Target, a FecR domain-containing protein from Sphingosinicellaceae: MASGPGLAGIATVKRVTGSAAIERNKKPLPVVAGTKLETGDLLSTGKDGRISVTFIDDSRFSVGPGSRIRLTRFDFDDATHKGTSNTQVEKGALAVVSGQIAHENPKGMTVQTPTSVLGVRGTRFVVTVK

Starting design, a 73-residue minibinder: MIYDIEIIVFPDKSEPTPLFIQLLDVEELEVEPSDGSEYLPPDELDPNPTLIFTVPPDKPGILRLRVRVRPRQ

Predicted structure:
């Protein structure tokens, strides 16, 4: 059985406060700093919860209270800085600091809500869905 | 079903920041862009229209949407 760095995940949890959960294939993951995330993971927070995450392209997410966020797609080539990412905000608040994917391609990083797909070039933004 | 969506964009200091929004199955849309921002409304003939909200470089811009989506089974 081969092991390699390609199984290291797409992001790392930096901080968790309050009520939070992380699920993969409907099974719980440790909700602590250092947890490695993969495409498809679901992040959720209670009314006092927050999760901070750093991705391999150096983008950063802050998941606010009362949120449900899914990491639906993340592909990134560290050698070329090309990639795509999509994140679903089902409810709550997501703050984003853009990383190398968005810097390389203005529409490469998207955030999806129940009603819309958002593309923002190379900046910092907050999306709230109620 | 009605959703309230708020987007705050913190621009870079040197150039306007566009936000592209593709709408999905929207029946009714109310849009409130902040002062000083530009808003290009969606083309009503496009079944999945895109609007553009552009924030000038001098301050954060706020876009508020109230969206009614079409009912489903």
């Amino acid at each position: 059985m081969a092991s390699g760095p390609g199984l290291a995940g797409i992001a790392t949890v930096k901080r968790v406060t309050g009520s939070a959960a992380i699920e993969r294939n409907k099974k719980p993951l440790p909700v602590v700093a250092g947890t490695k995330l993969e495409t498809g993971d679901l992040l959720s927070t209670g009314k006092d919860g927050r999760i901070s995450v750093t991705f391999i392209d150096d983008s950063r997410f802050s998941v606010g209270p009362g949120s449900r966020i899914r990491l639906t797609r993340f592909d990134f080539d560290d050698a070329t800085h090309k990639g795509t990412s999509n994140t679903q905000v089902e409810k709550g608040a997501l703050a984003v600091v853009s990383g190398q994917i968005a810097h390389e391609n203005p529409k490469g990083m998207t955030v999806q809500t129940p009603t819309s797909v958002l593309g923002v070039r190379g900046t910092r933004f907050v999306v709230t869905v109620k | 079903m009605i959703y309230d969506i708020e987007i705050i964009v913190f621009p870079d200091k040197s150039e306007p920041t566009p936000l592209f929004i593709q709408l999905l199955d929207v029946e009714e849309l109310e849009v409130e862009p902040s002062d000083g921002s530009e808003y290009l409304p969606p083309d009503e003939l496009d079944p999945n229209p895109t609007l553009i909200f552009t924030v000038p470089p001098d301050k954060p811009g706020i876009l508020r949407l109230r969206v009614r989506v079409r009912p489903r089974q």

The site runs from target T113 to K130, where two strands are joined by a turn at G122 and T123. The binder's first strand pairs with target R124, V126, T128 and K130 through backbone hydrogen bonds, and its second with V117 and G119. Binder side chains pack around these pairings, notably on target L118 and the P114–T115 loop.

All structures and binding outcomes here are computed predictions, not laboratory measurements. Each round mutates the baseline, the best design so far, and its mutations are kept only if they improve on it. Mutated positions always belong to the binder.

## Round 1

The mutations are I2V+E6R+I7M+F20N. I2 grazes target K130, E6 pairs with T128, and I7 packs on L118 and V127. F20 rests on K107 and pairs with G119.

Modeling suggests that the binder loses much of its affinity. No reliable pose emerges, so there are no new contacts to inspect. Positions 7 and 20 supplied real side-chain packing, making them tentative suspects.

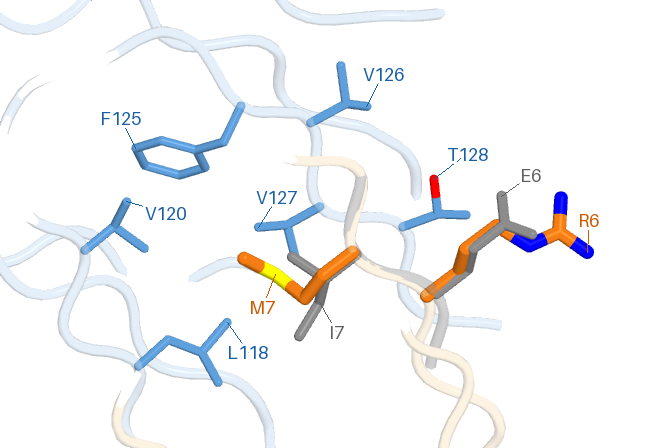
I7M and E6R near target L118 and F125–T128, with old side chains in gray, new ones in orange and target residues in blue. Throughout, dashed lines are the polar contacts of just the one model drawn; the text counts only contacts that most of the models share.

## Round 2

In F10K+F20R+V26Q, three hydrophobic residues turn polar. F10 hydrogen-bonds to target T123 and R124 and packs on R124, F20 contacts K107 and G119, and V26 brushes T115.

Predicted target engagement falls sharply, again without a dependable pose. Placing positive charges beside target R124 and K107 may be unfavorable, though the three changes cannot be separated.

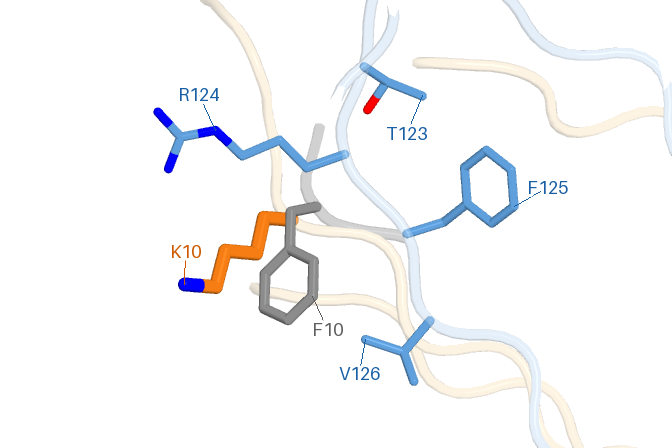
F10K beside target T123–V126.

## Round 3

Next comes P18R+V26I+V69P. P18 lightly touches target G119–R121, V26 skims T115, and V69 packs on T115.

With these, the binder ends up binding better in the model, and all three enter the baseline. The contacts are essentially unchanged and do not explain the gain. One possibility is that removing proline, which lacks a backbone NH, helps the second strand pair.

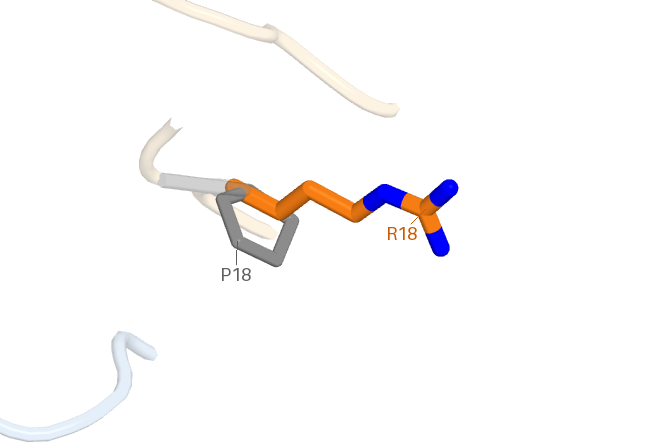
P18R, with no target residue close enough to be drawn.

## Round 4

Y3A+I21M+Q22Y alters Y3, which packs on target P114 and T115; I21, which packs on L118; and Q22, which pairs with V117.

The predicted interaction is undermined. A3 only grazes K130, M21 stays on L118, and Y22 packs on V117 but loses the backbone bond. Binder F10 gains contact with F125. Losing both the ring against the loop and a strand pairing plausibly outweighs the added packing.

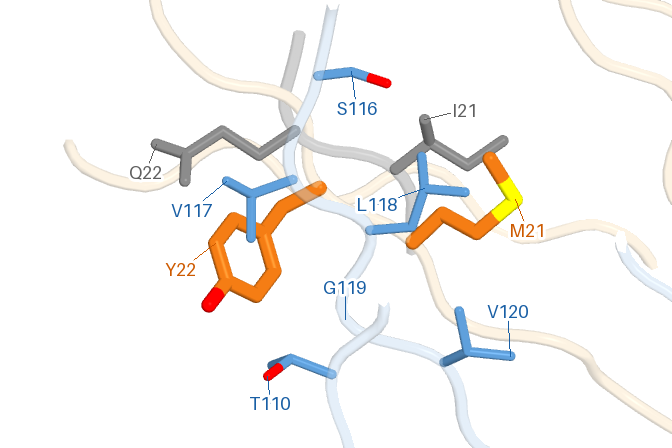
Q22Y and I21M near target T110 and S116–V120.

## Round 5

In P11Q+I21F+L24F, P11 starts out brushing target T123 and I21 lies on L118. L24 bonds to the T115 backbone and packs along T115–V117.

Carrying these mutations, the binder is predicted to bind less well than the baseline. F21 keeps L118, F24 stops packing on T115, and Q11 makes no lasting contact. Binder F10 and T17 lose T123, although F10 gains V126, R18 pairs with R121 and L23 reaches S116. The bulky rings may shift how the strand sits.

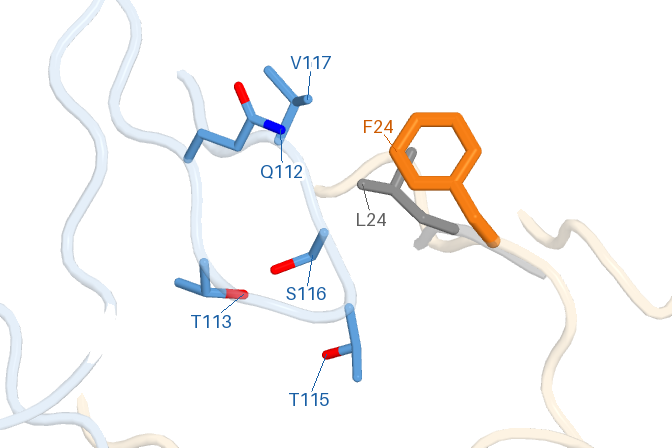
L24F beside target Q112, T113 and T115–V117.

## Round 6

I5Q+I7Y+L24Y introduces hydrogen-bonding side chains. In the baseline, I5 packs on target T113, I7 on L118 and V127, and L24 on T115–V117.

Modeling suggests a loss of affinity. Yet Q5 bonds to T113 and T115, and Y7 to S116, while Y24 keeps its backbone bond but packs only on V117. Burying a polar group strips away its water, and the new bonds may not repay that cost.

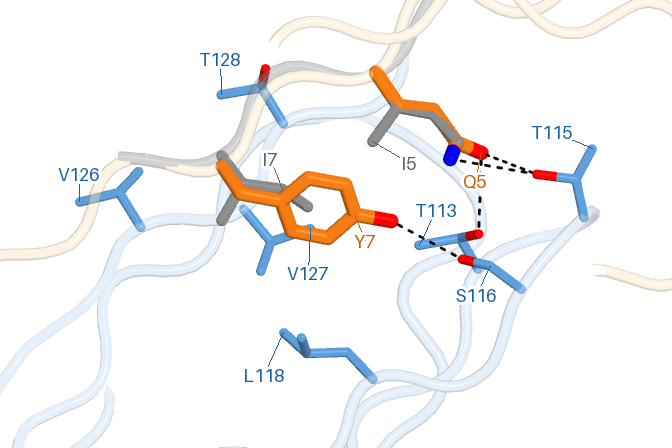
I5Q and I7Y near target T113, T115, S116, L118 and V126–T128.

## Round 7

The mutations are V9L+F20T+I21V+L24N. V9 skims target T123–F125, F20 pairs with G119, I21 packs on L118, and L24 holds T115–V117.

Predicted engagement improves, and all four are carried forward. L9 lightly touches V120, R124 and F125, while T20 and V21 preserve the old contacts. N24 nearly lets go, but binder L23 now packs on T115 and S116, and R18 pairs with R121. F10 loses its bond to T123, and L19 its packing on V120. Threonine and valine both favor strands, so the second strand may settle more comfortably.

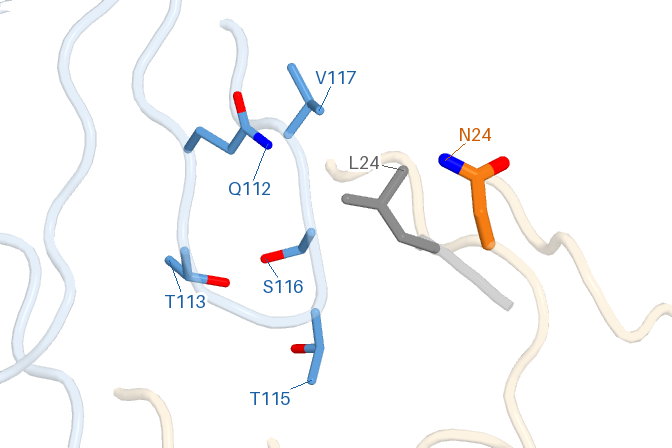
L24N beside target Q112, T113 and T115–V117.

## Round 8

D4W+I5N+R18Q changes two backbone partners, D4 with target K130 and R18 with R121, along with I5 on T113.

The binder ends up with weaker predicted binding. Both pairings survive, and N5 trades packing for hydrogen bonds to T113 and T115. As in round 6, a polar residue at position 5 accompanies a loss, suggesting that hydrophobic cover suits this spot.

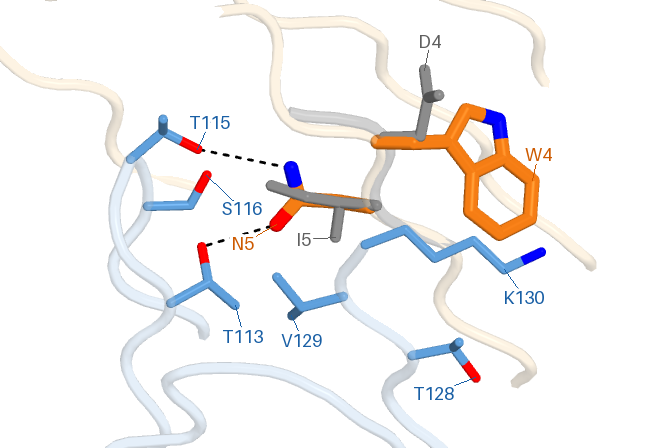
I5N and D4W near target T113, T115, S116 and T128–K130.

## Round 9

T20F+N24L+L40D restores two starting residues. T20 pairs with target G119, N24 grazes T115, and L40 has no stable target contact.

In the model, the interaction is weakened. F20 keeps the pairing, L24 regains its hold on T115–V117 and binder L19 returns to V120, but L23 loses T115 and S116. Positions 23 and 24 may compete for this patch. D40 stays off the target, though it could disturb the binder's fold.

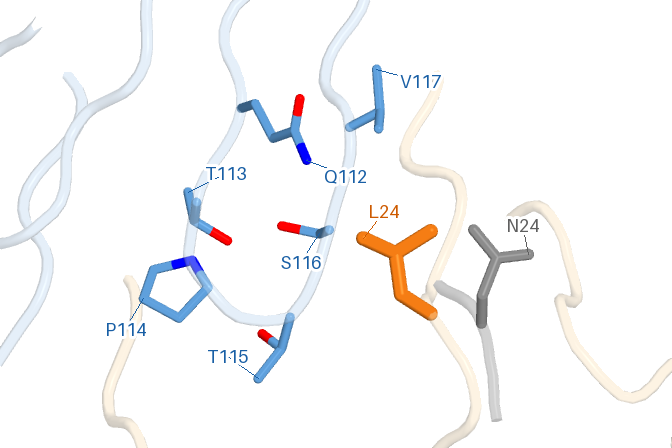
N24L beside target Q112–V117.

## Round 10

In L9F+F10M+N24S+R72L, the well-packed residue is F10, which pairs with target R124 and covers R124–V126. L9 lightly touches V120, R124 and F125, N24 brushes T115, and R72 skims P114.

This variant is predicted to be impaired in binding. F9 packs on V120 and F125, S24 bonds to the T115 backbone, and L72 leaves the target. M10 retains only R124, so a flexible chain may cover this surface less well than a flat ring.

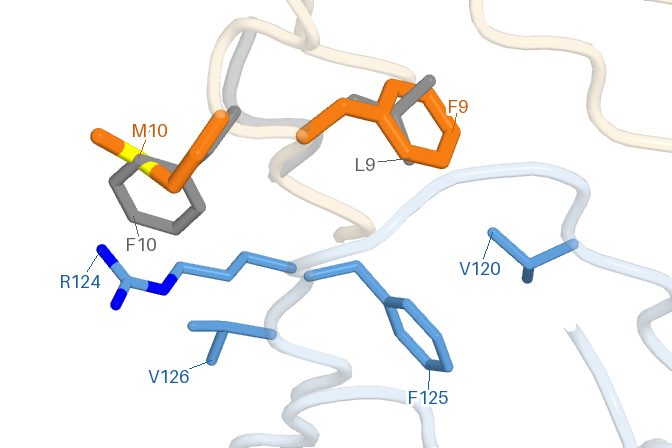
F10M and L9F near target V120 and R124–V126.

## Round 11

Next is T17V+L23F+E32S. T17 grazes target V120–G122, L23 packs on T115 and S116, and E32 lies off the interface.

Modeling suggests that the binder retains about the same affinity, so the baseline stands. V17 packs on G122 and binder L19 on L118, while F23 keeps only S116 and S32 stays clear. Small gains and losses may cancel.

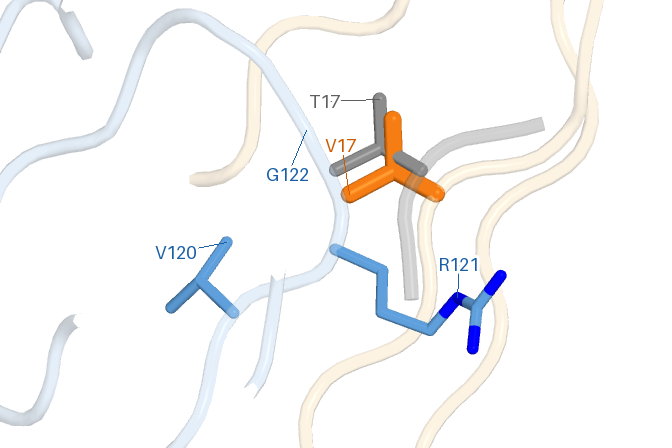
T17V beside target V120–G122.

## Round 12

L9V+T17S+T20F changes L9 and T17, both light contacts around target V120, and T20, the partner of G119.

Predicted engagement is reduced. V9 packs on V120, S17 skims R121 and G122, F20 keeps its pairing, and binder E15 forms a salt bridge with R121. These contacts do not explain the loss. T20F also appeared in round 9, which hints that threonine suits the position better.

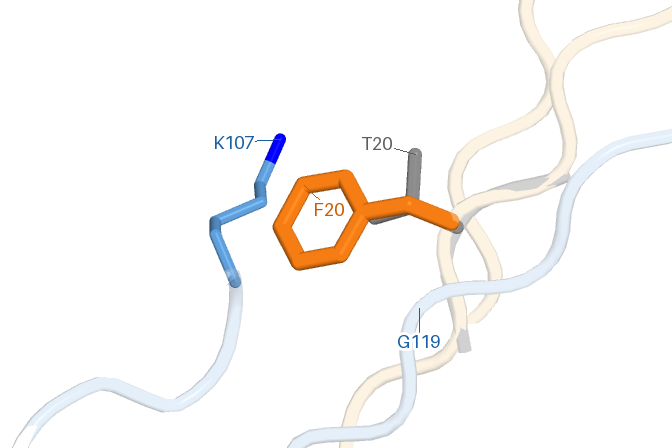
T20F near target K107 and G119.

## Round 13

In I2V+E6R+D12K, I2 brushes target K130, E6 pairs with T128, and D12 grazes T123.

The binder ends up binding about as well as before in the model, and nothing is kept. V2 and R6 preserve their contacts, and K12 packs on T123. Position 6 binds through its backbone, which probably explains why it tolerates a charge reversal. This also points toward I7M or F20N in round 1, although the baseline has since changed.

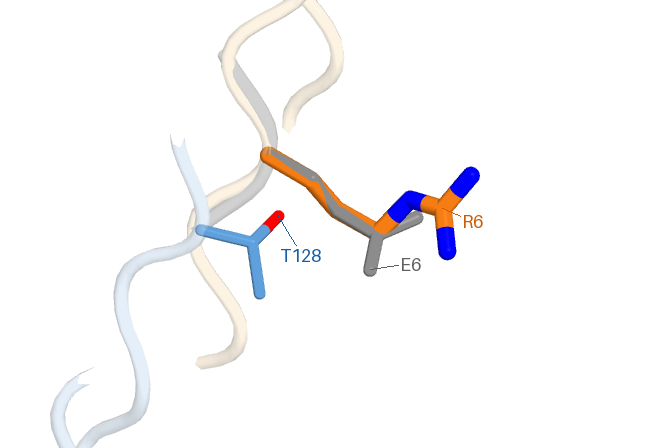
E6R beside target T128.

## Round 14

D4E+R18S+L19H involves D4, paired with target K130; R18, paired with R121; and L19, lightly touching L118–V120.

The predicted interaction is severely undermined. E4 keeps its pairing, but S18 loses its own. H19 packs on V120 and R121 and bonds to the R121 backbone. Histidine may disrupt the strand pairing there while bringing a polar ring onto a hydrophobic surface.

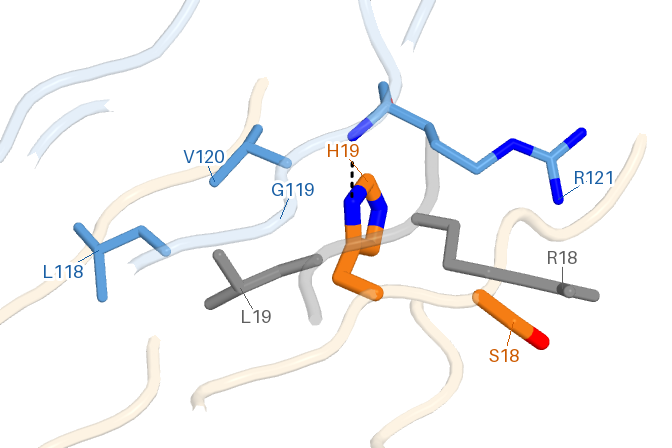
L19H and R18S along target L118–R121.

## Round 15

The mutations are E6H+F10W+L23N. E6 pairs with target T128, F10 covers R124–V126, and L23 packs on T115 and S116.

Carrying them, the binder is expected to bind less well. H6 and W10 reproduce the old contacts, whereas N23 exchanges its packing for a hydrogen bond to S116. That exchange is the most visible suspect, though the larger ring at position 10 could contribute.

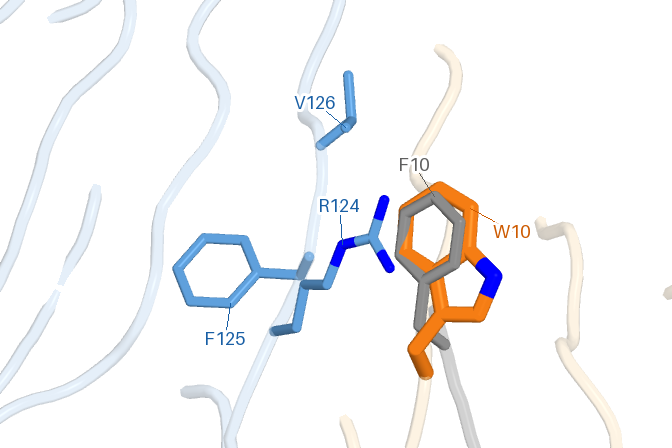
F10W against target R124–V126.

## Round 16

F10W+R18D+L23G+R72F revisits F10 on target R124–V126, R18 paired with R121, L23 on T115 and S116, and R72 grazing P114.

Modeling suggests that affinity drops. W10 keeps its contacts, and D18 adds packing and a salt bridge to R121. G23 only skims its patch, and F72 leaves the target. The favorable charge pair does not rescue the design, perhaps because position 23 loses its side chain.

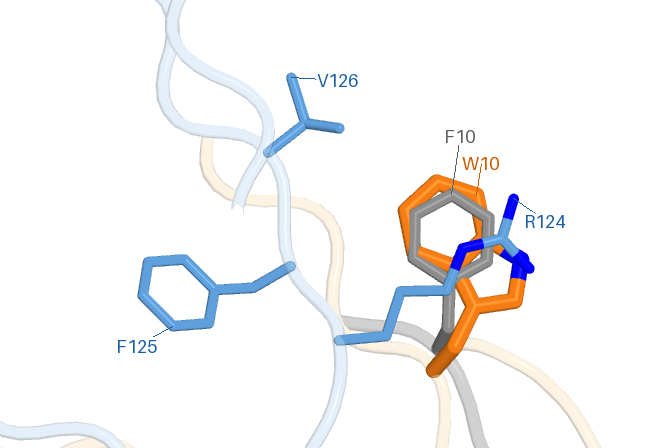
F10W beside target R124, F125 and V126.

## Round 17

In I7L+I8Q+T17D, I7 starts on target L118, I8 pairs with V126, and T17 brushes V120–G122.

Predicted engagement declines. L7 packs on both L118 and V127, Q8 keeps the pairing, and D17 packs on G122, so contacts offer no explanation. All three mutations remove a beta-branched side chain, which may make the strands less stable.

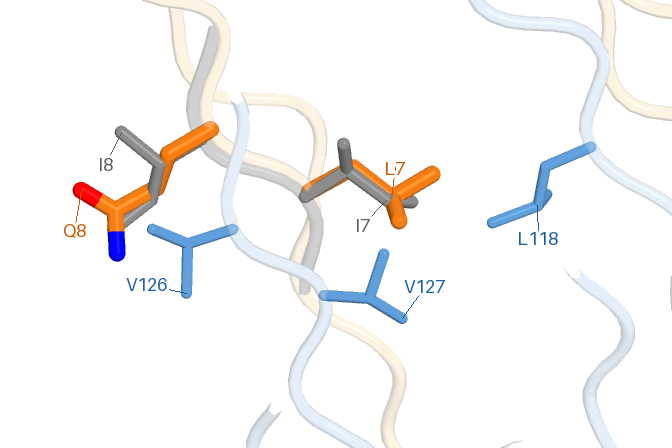
I7L and I8Q near target L118, V126 and V127.

## Round 18

T17V+E28S+I52R combines T17, lightly touching target V120–G122, with E28 and I52, neither of which has a lasting target contact.

The binder ends up with better predicted binding, and all three mutations join the baseline. V17 packs on G122, while S28 and R52 stay off the target. Valine may suit the turn, but it brought no net gain alongside other changes in round 11, and the distant mutations could act through the fold.

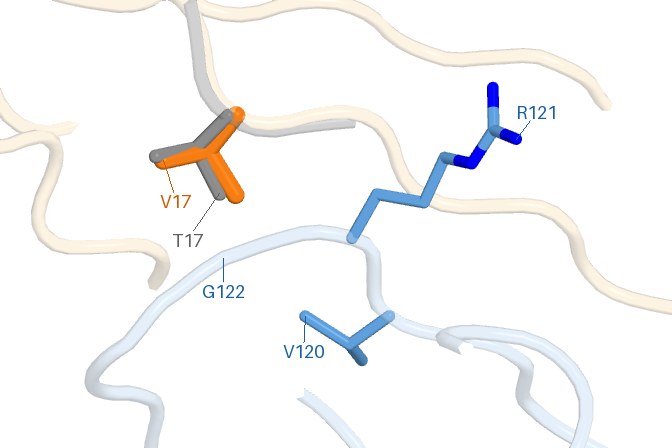
T17V next to target V120, R121 and G122.

## What the target wants

The best design is that of round 18: MIYDIEIILFPDKSEPVRLTVQLNDIESLEVEPSDGSEYLPPDELDPNPTLRFTVPPDKPGILRLRVRPRPRQ

It combines the mutations of rounds 3, 7 and 18. Its predicted binding is far better than that of the starting design, and its interface is modeled with confidence.

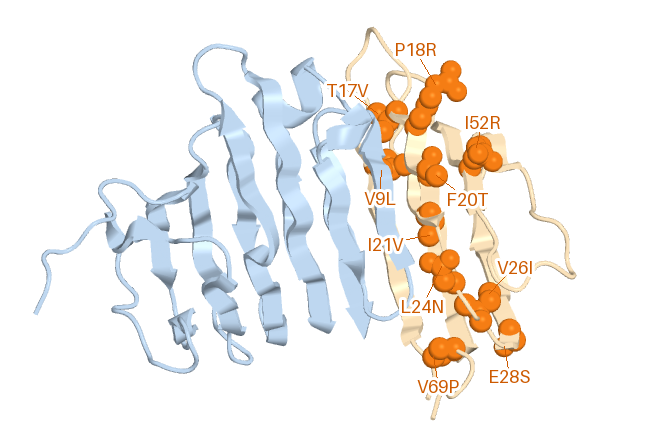
The final complex, with the target in pale blue, the binder in pale orange and side chains that differ from the start as orange spheres.

The predictions favor backbone pairing along both target strands. Binder positions 4, 6, 8 and 10 pair with target K130, T128, V126 and R124, and positions 18, 20 and 22 with R121, G119 and V117. Strand-friendly residues such as I8 and T20 appear to suit this arrangement. Charge matching seems secondary, since the best design keeps R18 close to the like-charged target R121.

Around those pairings, the predictions favor compact hydrophobic side chains: binder I5 on target T113, I7 and V21 on L118, V17 on G122, and L23 on T115 and S116. Binder F10 lays a ring across target R124–V126, and Y3 another on P114 and T115, with V67 and P69 also covering T115.

Because mutations came in groups, the cautions are inferences. The predictions disfavor polar replacements at binder positions 5, 7, 19 and 23, even when they add hydrogen bonds, as well as losing the rings at 3 and 10 or placing bulky aromatics at 20, 21 and 24.